Researcher: The target is a luciferase domain-containing protein from Streptomycetaceae: MTSPKRSGHPPLVSTDLPVEQLTQSAPVPLQERLRLAFAGLPGVQLGPSFVCVPGTRAGHLAPTVAHGPLEAFLAGTEFGHLHPPYDGSVHLMLPGPVAGRVVADGWGEPAQPPGSVLVYGPRDDEEAETVRELVLASYRFACGDDVPAPEGAAAPDGGDAARIVSAM

The starting design is a 77-residue minibinder: SEARPRRRLQALIAAFRRYLARGEEISDDDMRAFEQNYDSLRARASDEASRRVVQEAAEVRRAYREQQERNRRRRRR

Here is the predicted structure of the unmutated complex.
């Protein structure tokens, strides 16, 4: 995906758990646009996160379509989540090259587990479209539709280490 | 409840203190977010924990303003 770089300074993010975006928070209408994007994906049910704080809106993929690799999921079939409205950021599992590009272009920062990204909440309509495209990329990864070969960013290790997830 | 707004302002204070310790500037947008969270908690503070955090935020605000003034003089513009 070739998208523009995020403009301006990166937002402040807390260093202690739970990690949250502290500044440049997404306006509520844009957060709702992202929530609807999650909810509208075939086979996705929104619900509480297995791994993050109350108020998180997590995308859970129906088992019949959750054909992605283990690293496409945070826990169970949860492939990503929208943090509570006071935060507005999005936690996504992404293929390694995509995750690397998102960080390099300033759209987010590395998160736990390795290979996931904390995607900063969008500030306007153009950024909201970029973040929506990342949600779709995560969804396709979880469905097994787009599993690109790693190109330079290290993929997460398989097995038990890849399943350790920080509270978000 | 005051707990969520209190924790958020505490995290902002910690982040701003790191910038202050390095002599670094904070963007106008981030400063605005700090001010908004400060005003919000100050308006609703009803217990000692929240009032203490409001006082800490006020101290950080003053320290940052003093740093900005020093930086302006150093830049000579």
């Amino acid at each position: 995906m070739t998208s523009p770089k995020r403009s301006g300074h990166p937002p402040l993010v807390s260093t202690d758990l739970p990690v949250e975006q502290l500044t440049q928070s997404a306006p509520v209408p844009l957060q709702e646009r992202l929530r609807l994007a999650f909810a509208g994906l075939p086979g996705v049910q929104l619900g509480p996160s297995f791994v993050c704080v109350p108020g998180t809106r997590a995308g859970h993929l129906a088992p019949t379509v959750a054909h992605g690799p283990l690293e496409a999921f945070l826990a169970g079939t949860e492939f990503g989540h929208l943090h509570p409205p006071y935060d507005g950021s999005v936690h996504l599992m992404l293929p390694g090259p995509v995750a690397g590009r998102v960080v390099a272009d300033g759209w987010g920062e590395p998160a736990q587990p390795p290979g996931s990204v904390l995607v900063y909440g969008p500030r306007d309509d153009e950024e909201a479209e970029t973040v929506r495209e990342l949600v779709l990329a995560s969804y396709r990864f979880a469905c097994g539709d787009d599993v690109p070969a790693p190109e330079g960013a290290a993929a997460p290790d398989g097995g038990d280490a890849a399943r350790i997830v920080s509270a978000m | 409840s005051e707990a969520r707004p209190r924790r958020r302002l505490q995290a902002l204070i910690a982040a701003f203190r790191r910038y202050l310790a390095r002599g670094e500037e904070i963007s106008d947008d981030d400063m605005r977010a700090f001010e908004q969270n400060y005003d919000s908690l100050r308006a609703r503070a009803s217990d000692e924990a929240s009032r203490r955090v409001v006082q800490e935020a006020a101290e950080v605000r003053r320290a940052y303003r003093e740093q900005q003034e020093r930086n302006r003089r150093r830049r000579r513009r």

Where do they meet?

Modeller: Mainly along target loops. The binder's first helix lies against target Leu12, Glu20, Leu22 and Tyr86, its second against target Leu12 and Thr23, and the connecting loop against target His9. These complexes are modelled, and every binding outcome is a prediction drawn from them, not a measurement.

Researcher: Binder Tyr19, in the first helix, rests on target Leu12. Does p.Tyr19Thr make the binder stickier?

Modeller: Yes, it is predicted to be stickier. Thr19 only grazes target Leu12, which binder Ala15 now contacts. Binder Arg8 gains packing against target Tyr86 and loses a hydrogen bond to the target's Leu22 backbone. Removing the bulky ring may let the helix settle differently. This variant becomes the template, the best design so far, on which further substitutions are made.

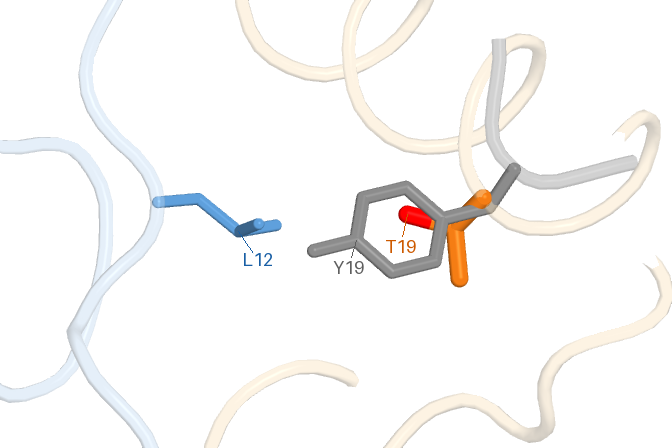
The p.Tyr19Thr site beside target Leu12, with the old side chain gray, the new one orange and the target blue. In every panel, a dashed line is a polar contact in that particular model; the text follows the consensus of the predictions, so the two can differ.

Researcher: Binder Ala15 now touches target Leu12. Does p.Ala15Phe gain or lose affinity?

Modeller: It loses a great deal of predicted affinity, and no reliable bound arrangement emerges. The space against the target loop probably fits a methyl group but not a benzyl group. The template keeps Ala15.

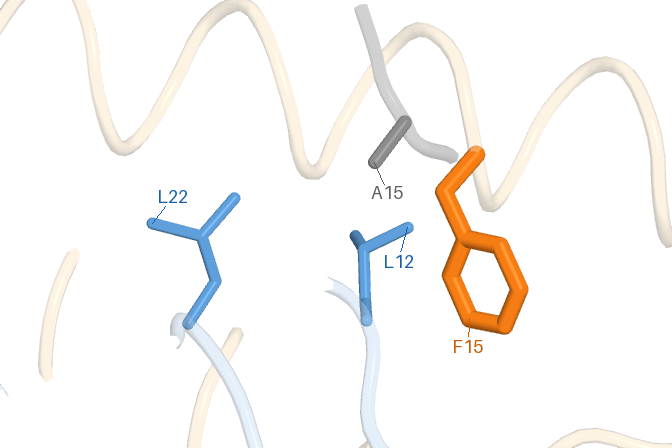
The p.Ala15Phe site with target Leu12 and Leu22.

Researcher: In the first helix, binder Arg4 leans on target Tyr86. Binder Arg8 forms a salt bridge with target Glu20, hydrogen-bonds to the backbone of target Gln21 and Tyr86, and lies against target Leu22 and Tyr86. What do p.Arg4Leu and p.Arg8Trp together do to the interaction?

Modeller: They loosen the modelled interaction and are dropped. Leu4 has no stable contact. Trp8 lies against all of Arg8's partners, but without the salt bridge or hydrogen bonds. Packing may be a poor replacement for those polar links, though either substitution could be responsible.

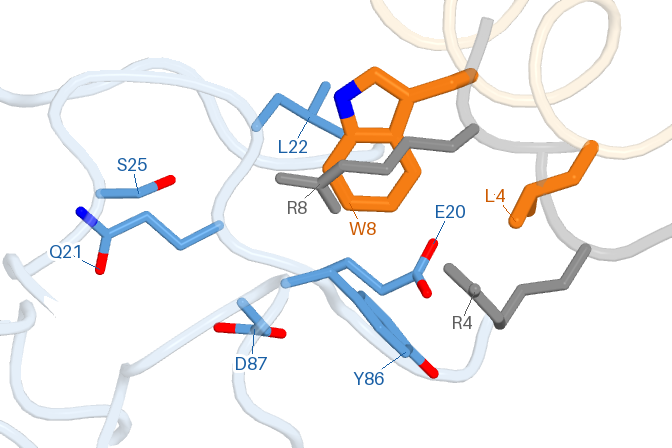
The p.Arg4Leu and p.Arg8Trp sites with target Glu20, Gln21, Leu22 and Tyr86.

Researcher: Does p.Arg8Glu, replacing that same partner of target Glu20, make the binder stickier?

Modeller: No, far less sticky in the prediction, with no dependable placement on the target. A carboxylate would probably repel target Glu20, and it cannot donate hydrogen bonds to backbone carbonyls. Arg8 stays.

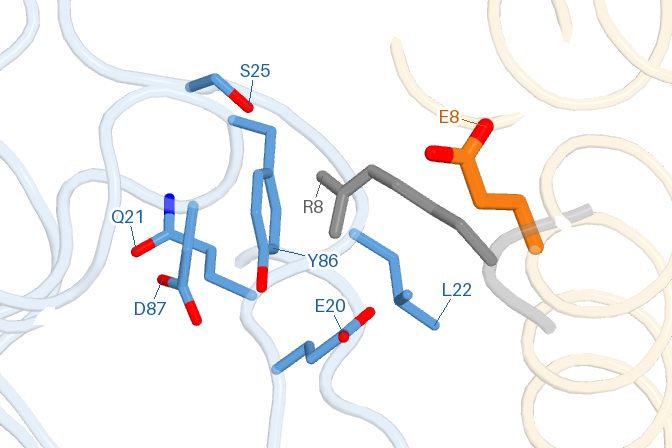
The p.Arg8Glu site with target Glu20, Gln21, Leu22 and Tyr86.

Researcher: The binder's own Leu12, in the first helix, sits against target Leu22. Does p.Leu12Gln gain or lose affinity?

Modeller: Computed affinity falls sharply, and the binding mode becomes uncertain. The two leucines likely form a hydrophobic contact where a polar amide is costly to bury. The template keeps its leucine.

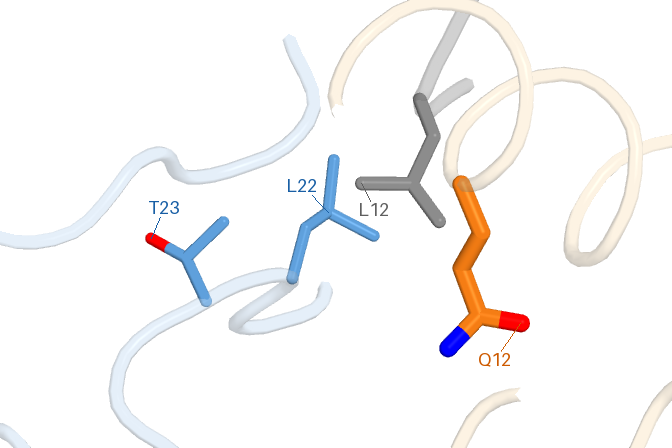
The binder's p.Leu12Gln site with target Leu22 and Thr23.

Researcher: Binder Arg4 touches target Tyr86, and binder Ala11, further along the helix, touches target Leu22. What do p.Arg4Lys and p.Ala11Ser do together?

Modeller: They loosen the predicted interaction, so neither is kept. Lys4 makes no lasting contact, Ser11 still meets target Leu22, and binder Arg8 regains its bond to that leucine's backbone. Positive charge alone may be insufficient at position 4, but the serine's effect cannot be separated out.

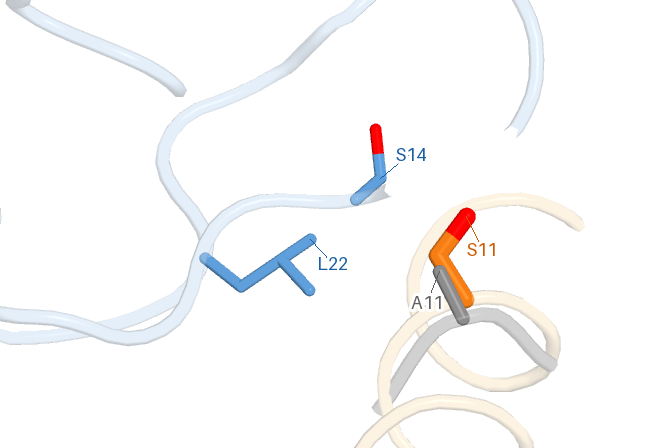
The p.Ala11Ser site with target Ser14 and Leu22.

Researcher: Binder Arg8 pairs with target Glu20, and both it and binder Leu12 touch target Leu22. Do p.Arg8Asp and p.Leu12Glu make the binder stickier?

Modeller: No, it is expected to be much less sticky, and the template stands. No convincing complex forms. In keeping with earlier rounds at these positions, one acid probably faces a like charge while the other disrupts a hydrophobic contact.

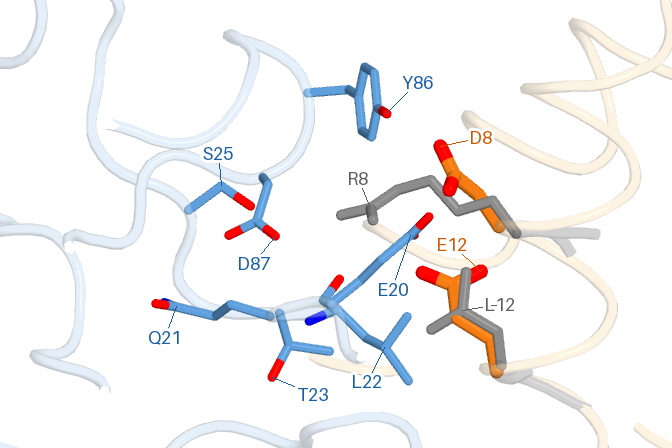
The p.Arg8Asp and p.Leu12Glu variant laid onto the earlier design's pose, with target Glu20, Leu22, Thr23 and Tyr86.

Researcher: In the second helix, binder Ala33 rests on target Thr23. Does p.Ala33Gly gain or lose affinity?

Modeller: It loses predicted affinity. Gly33 hardly reaches target Thr23, although binder Arg4 gains a hydrogen bond to target Tyr86 and binder Asp29 now meets target Gln24. Alanine likely supplies both packing and helix stability, and it stays.

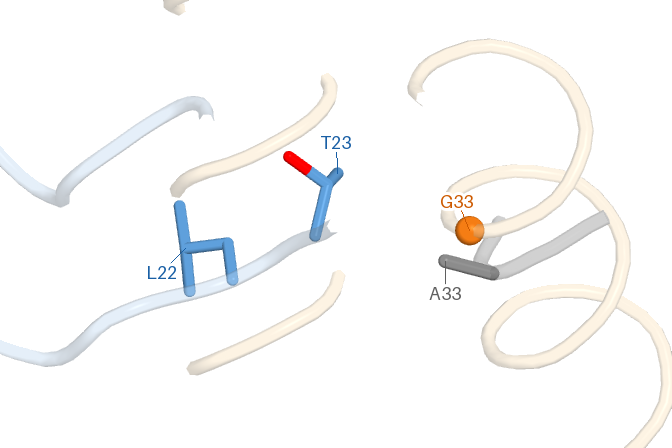
The p.Ala33Gly site with target Leu22 and Thr23.

Researcher: Back at binder Arg4, against target Tyr86, what does p.Arg4Met do to the interaction?

Modeller: It loosens the computed interaction and is set aside. Met4 still lies against the tyrosine, so lost packing does not explain the result. Arginine's guanidinium group may offer an attraction to the ring or nearby acids that methionine lacks.

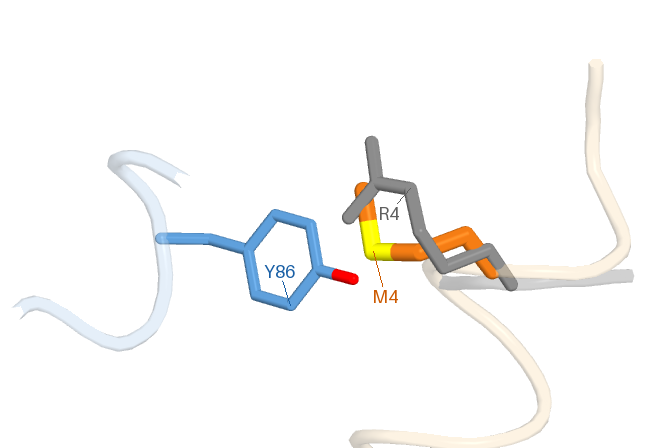
The p.Arg4Met site with target Tyr86.

Researcher: Binder Arg52 and Arg70, in the third helix, have no consistent target contact. Do p.Arg52Gln and p.Arg70Glu make the binder stickier?

Modeller: No, it is predicted to be about equally sticky. Neither new residue engages the target, which probably explains why even a charge reversal is tolerated. The template is unchanged.

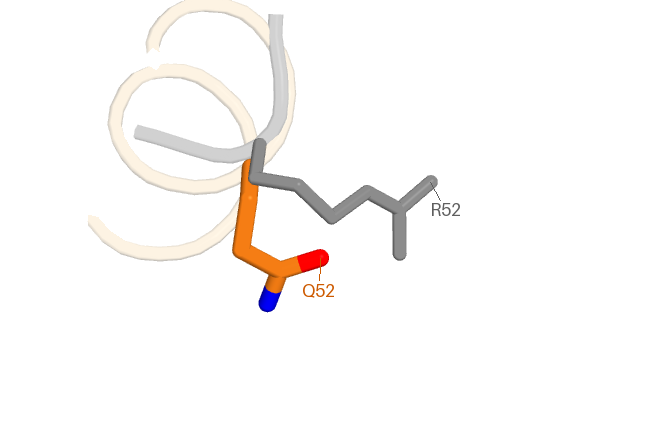
The p.Arg52Gln site, with no target residue near enough to draw.

Researcher: Does p.Arg4Gly, removing the binder side chain that meets target Tyr86, gain or lose affinity?

Modeller: It loses affinity in the model, so Arg4 remains. Gly4 has no steady contact and may make the helix more flexible. Since methionine also falls short, this template seems to prefer arginine's particular chemistry over bulk alone.

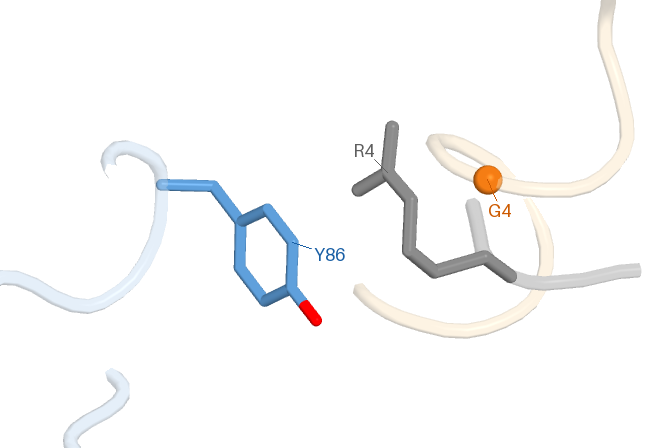
The p.Arg4Gly site with target Tyr86.

Researcher: In the second helix, binder Asp30 touches target Leu12 and Thr23 and hydrogen-bonds to the latter, which binder Ala33 also touches. What do p.Asp30Gly and p.Ala33Leu do?

Modeller: They greatly loosen the predicted interaction and are discarded. The binder's position becomes uncertain. Glycine removes a hydrogen-bonding side chain and leucine may crowd target Thr23, but this round cannot apportion the loss.

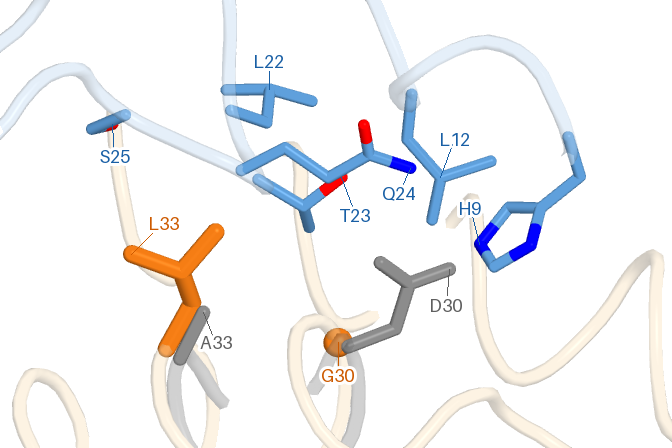
The p.Asp30Gly and p.Ala33Leu variant laid onto the earlier design's pose, with target His9, Leu12, Thr23 and Gln24.

Researcher: Binder Ala11 contacts target Leu22. Does p.Ala11Lys make the binder stickier?

Modeller: Yes, stickier by prediction, and it joins the template. Lys11 keeps that contact, reaches target Ser14 and Asp16, hydrogen-bonds to the backbone of target Pro18, and both packs and forms a salt bridge with target Glu20. Lysine plausibly suits this spot because its hydrocarbon stem can cover the leucine while its charged tip reaches an acidic stretch.

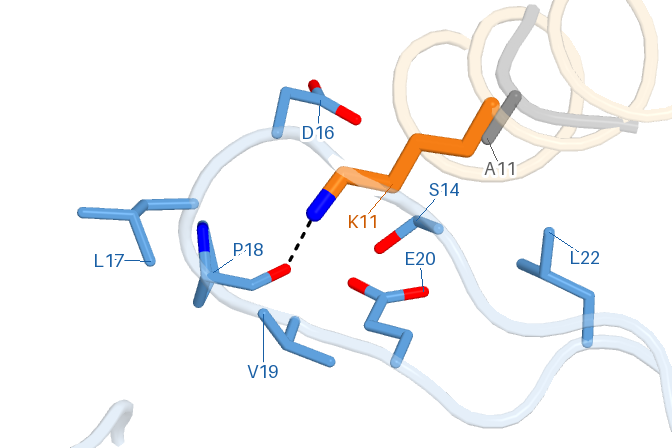
The p.Ala11Lys site with target Ser14, Asp16, Pro18, Glu20 and Leu22.

Researcher: In the first helix, binder Ile13 has no stable target contact, while binder Phe16 lies on target Leu12. Does the variant with p.Ile13Thr and p.Phe16Val gain or lose affinity?

Modeller: It gains predicted affinity, and both substitutions enter the template. Thr13 stays out of contact and Val16 still meets target Leu12, but the binder shifts. Binder Ala14 now touches target Thr15, binder Glu25 touches target His9, and binder Asp30 hydrogen-bonds to target Gln24. Meanwhile binder Arg4 leaves target Tyr86, and binder Arg8 loses its salt bridge to target Glu20 and its bond to the target's Gln21 backbone. The smaller valine may permit this reseating, though neither substitution is tested alone.

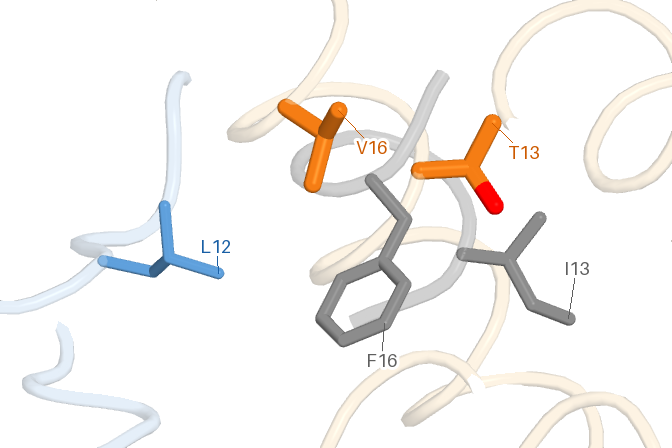
The p.Ile13Thr and p.Phe16Val sites with target Leu12.

Researcher: Binder Arg44, in the second helix, makes no regular contact with the target. What does p.Arg44Leu do to the interaction?

Modeller: Nothing notable; the modelled interaction holds, and the template stays as it is. Leu44 is also out of contact, probably too distant to matter. Binder Val16 loses its packing against target Leu12, without an evident cost.

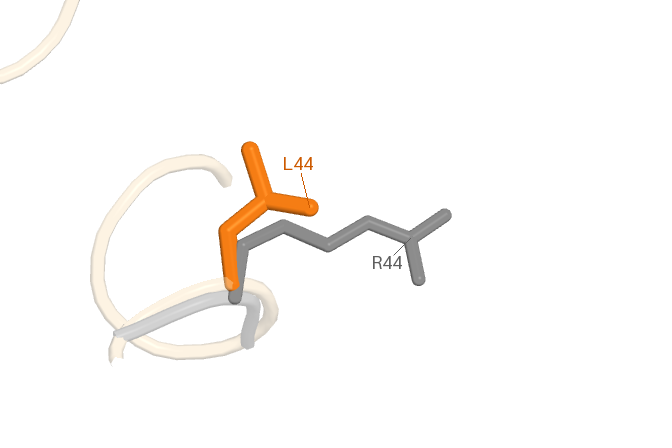
The p.Arg44Leu site, with the old binder laid onto the new pose and no target residue near enough to draw.

Researcher: Binder Arg51, in the third helix, has no steady partner on the target. Does p.Arg51Tyr make the binder stickier?

Modeller: No, the prediction is about equally sticky, and it is not carried forward. Tyr51 finds no partner either, suggesting that this position lies outside the interface.

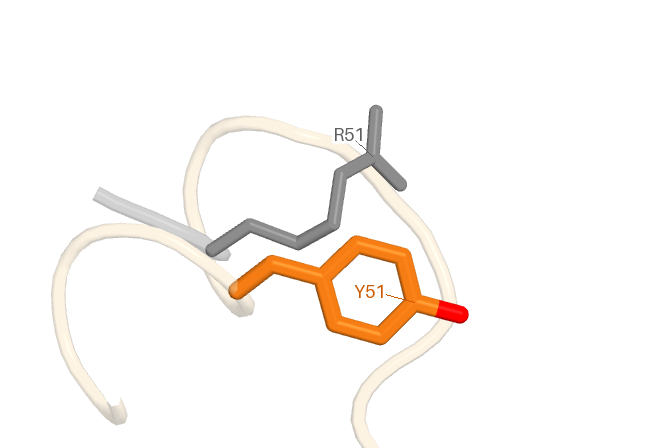
The p.Arg51Tyr site, with no target residue near enough to draw.

Researcher: Which design is best overall?

Modeller: The one carrying p.Ala11Lys, p.Ile13Thr, p.Phe16Val and p.Tyr19Thr, which has a confidently modelled interface and is predicted to bind far better than the starting design: SEARPRRRLQKLTAAVRRTLARGEEISDDDMRAFEQNYDSLRARASDEASRRVVQEAAEVRRAYREQQERNRRRRRR

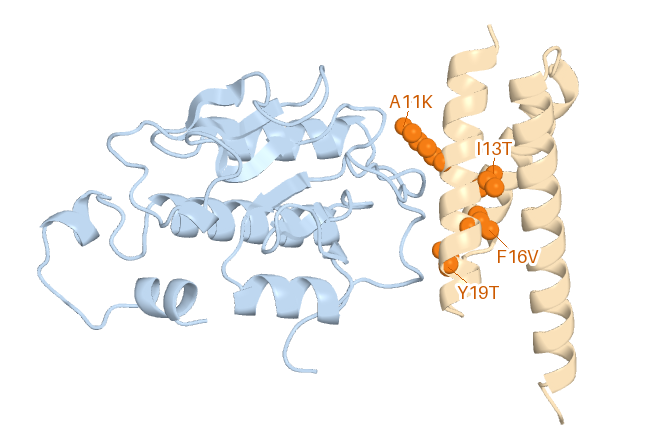
The whole final complex, with the target pale blue, the binder pale orange and the side chains that differ from the start as orange spheres.

Researcher: What does this target want from a binder?

Modeller: The predictions favor a first helix that covers two target leucines and brings positive charge toward target Glu20. Around target Leu22, that means hydrophobic Leu12 on the binder, Lys11 to supply the salt bridge, and Arg8 to hydrogen-bond to the backbone. Near target Leu12, they favor compact binder side chains: Ala15, Thr19 and Val16, the last tested only alongside Thr13. Binder Ala14 and Arg18 also meet target Thr15, with Arg18 bonding to the target's Val13 backbone, though neither position is varied.

Beyond that helix, binder Glu25 and Ser27 rest on target His9, and binder Asp30 hydrogen-bonds to target Thr23 and Gln24. Alanine is favored over glycine at binder position 33, and arginine is favored at position 4, at least before the binder shifts.

The predictions argue against acids at binder position 8, polar residues at 12, a large ring at 15, and glycine at 30 combined with leucine at 33. The substitutions tried away from the interface, at 44, 51, 52 and 70, make little predicted difference.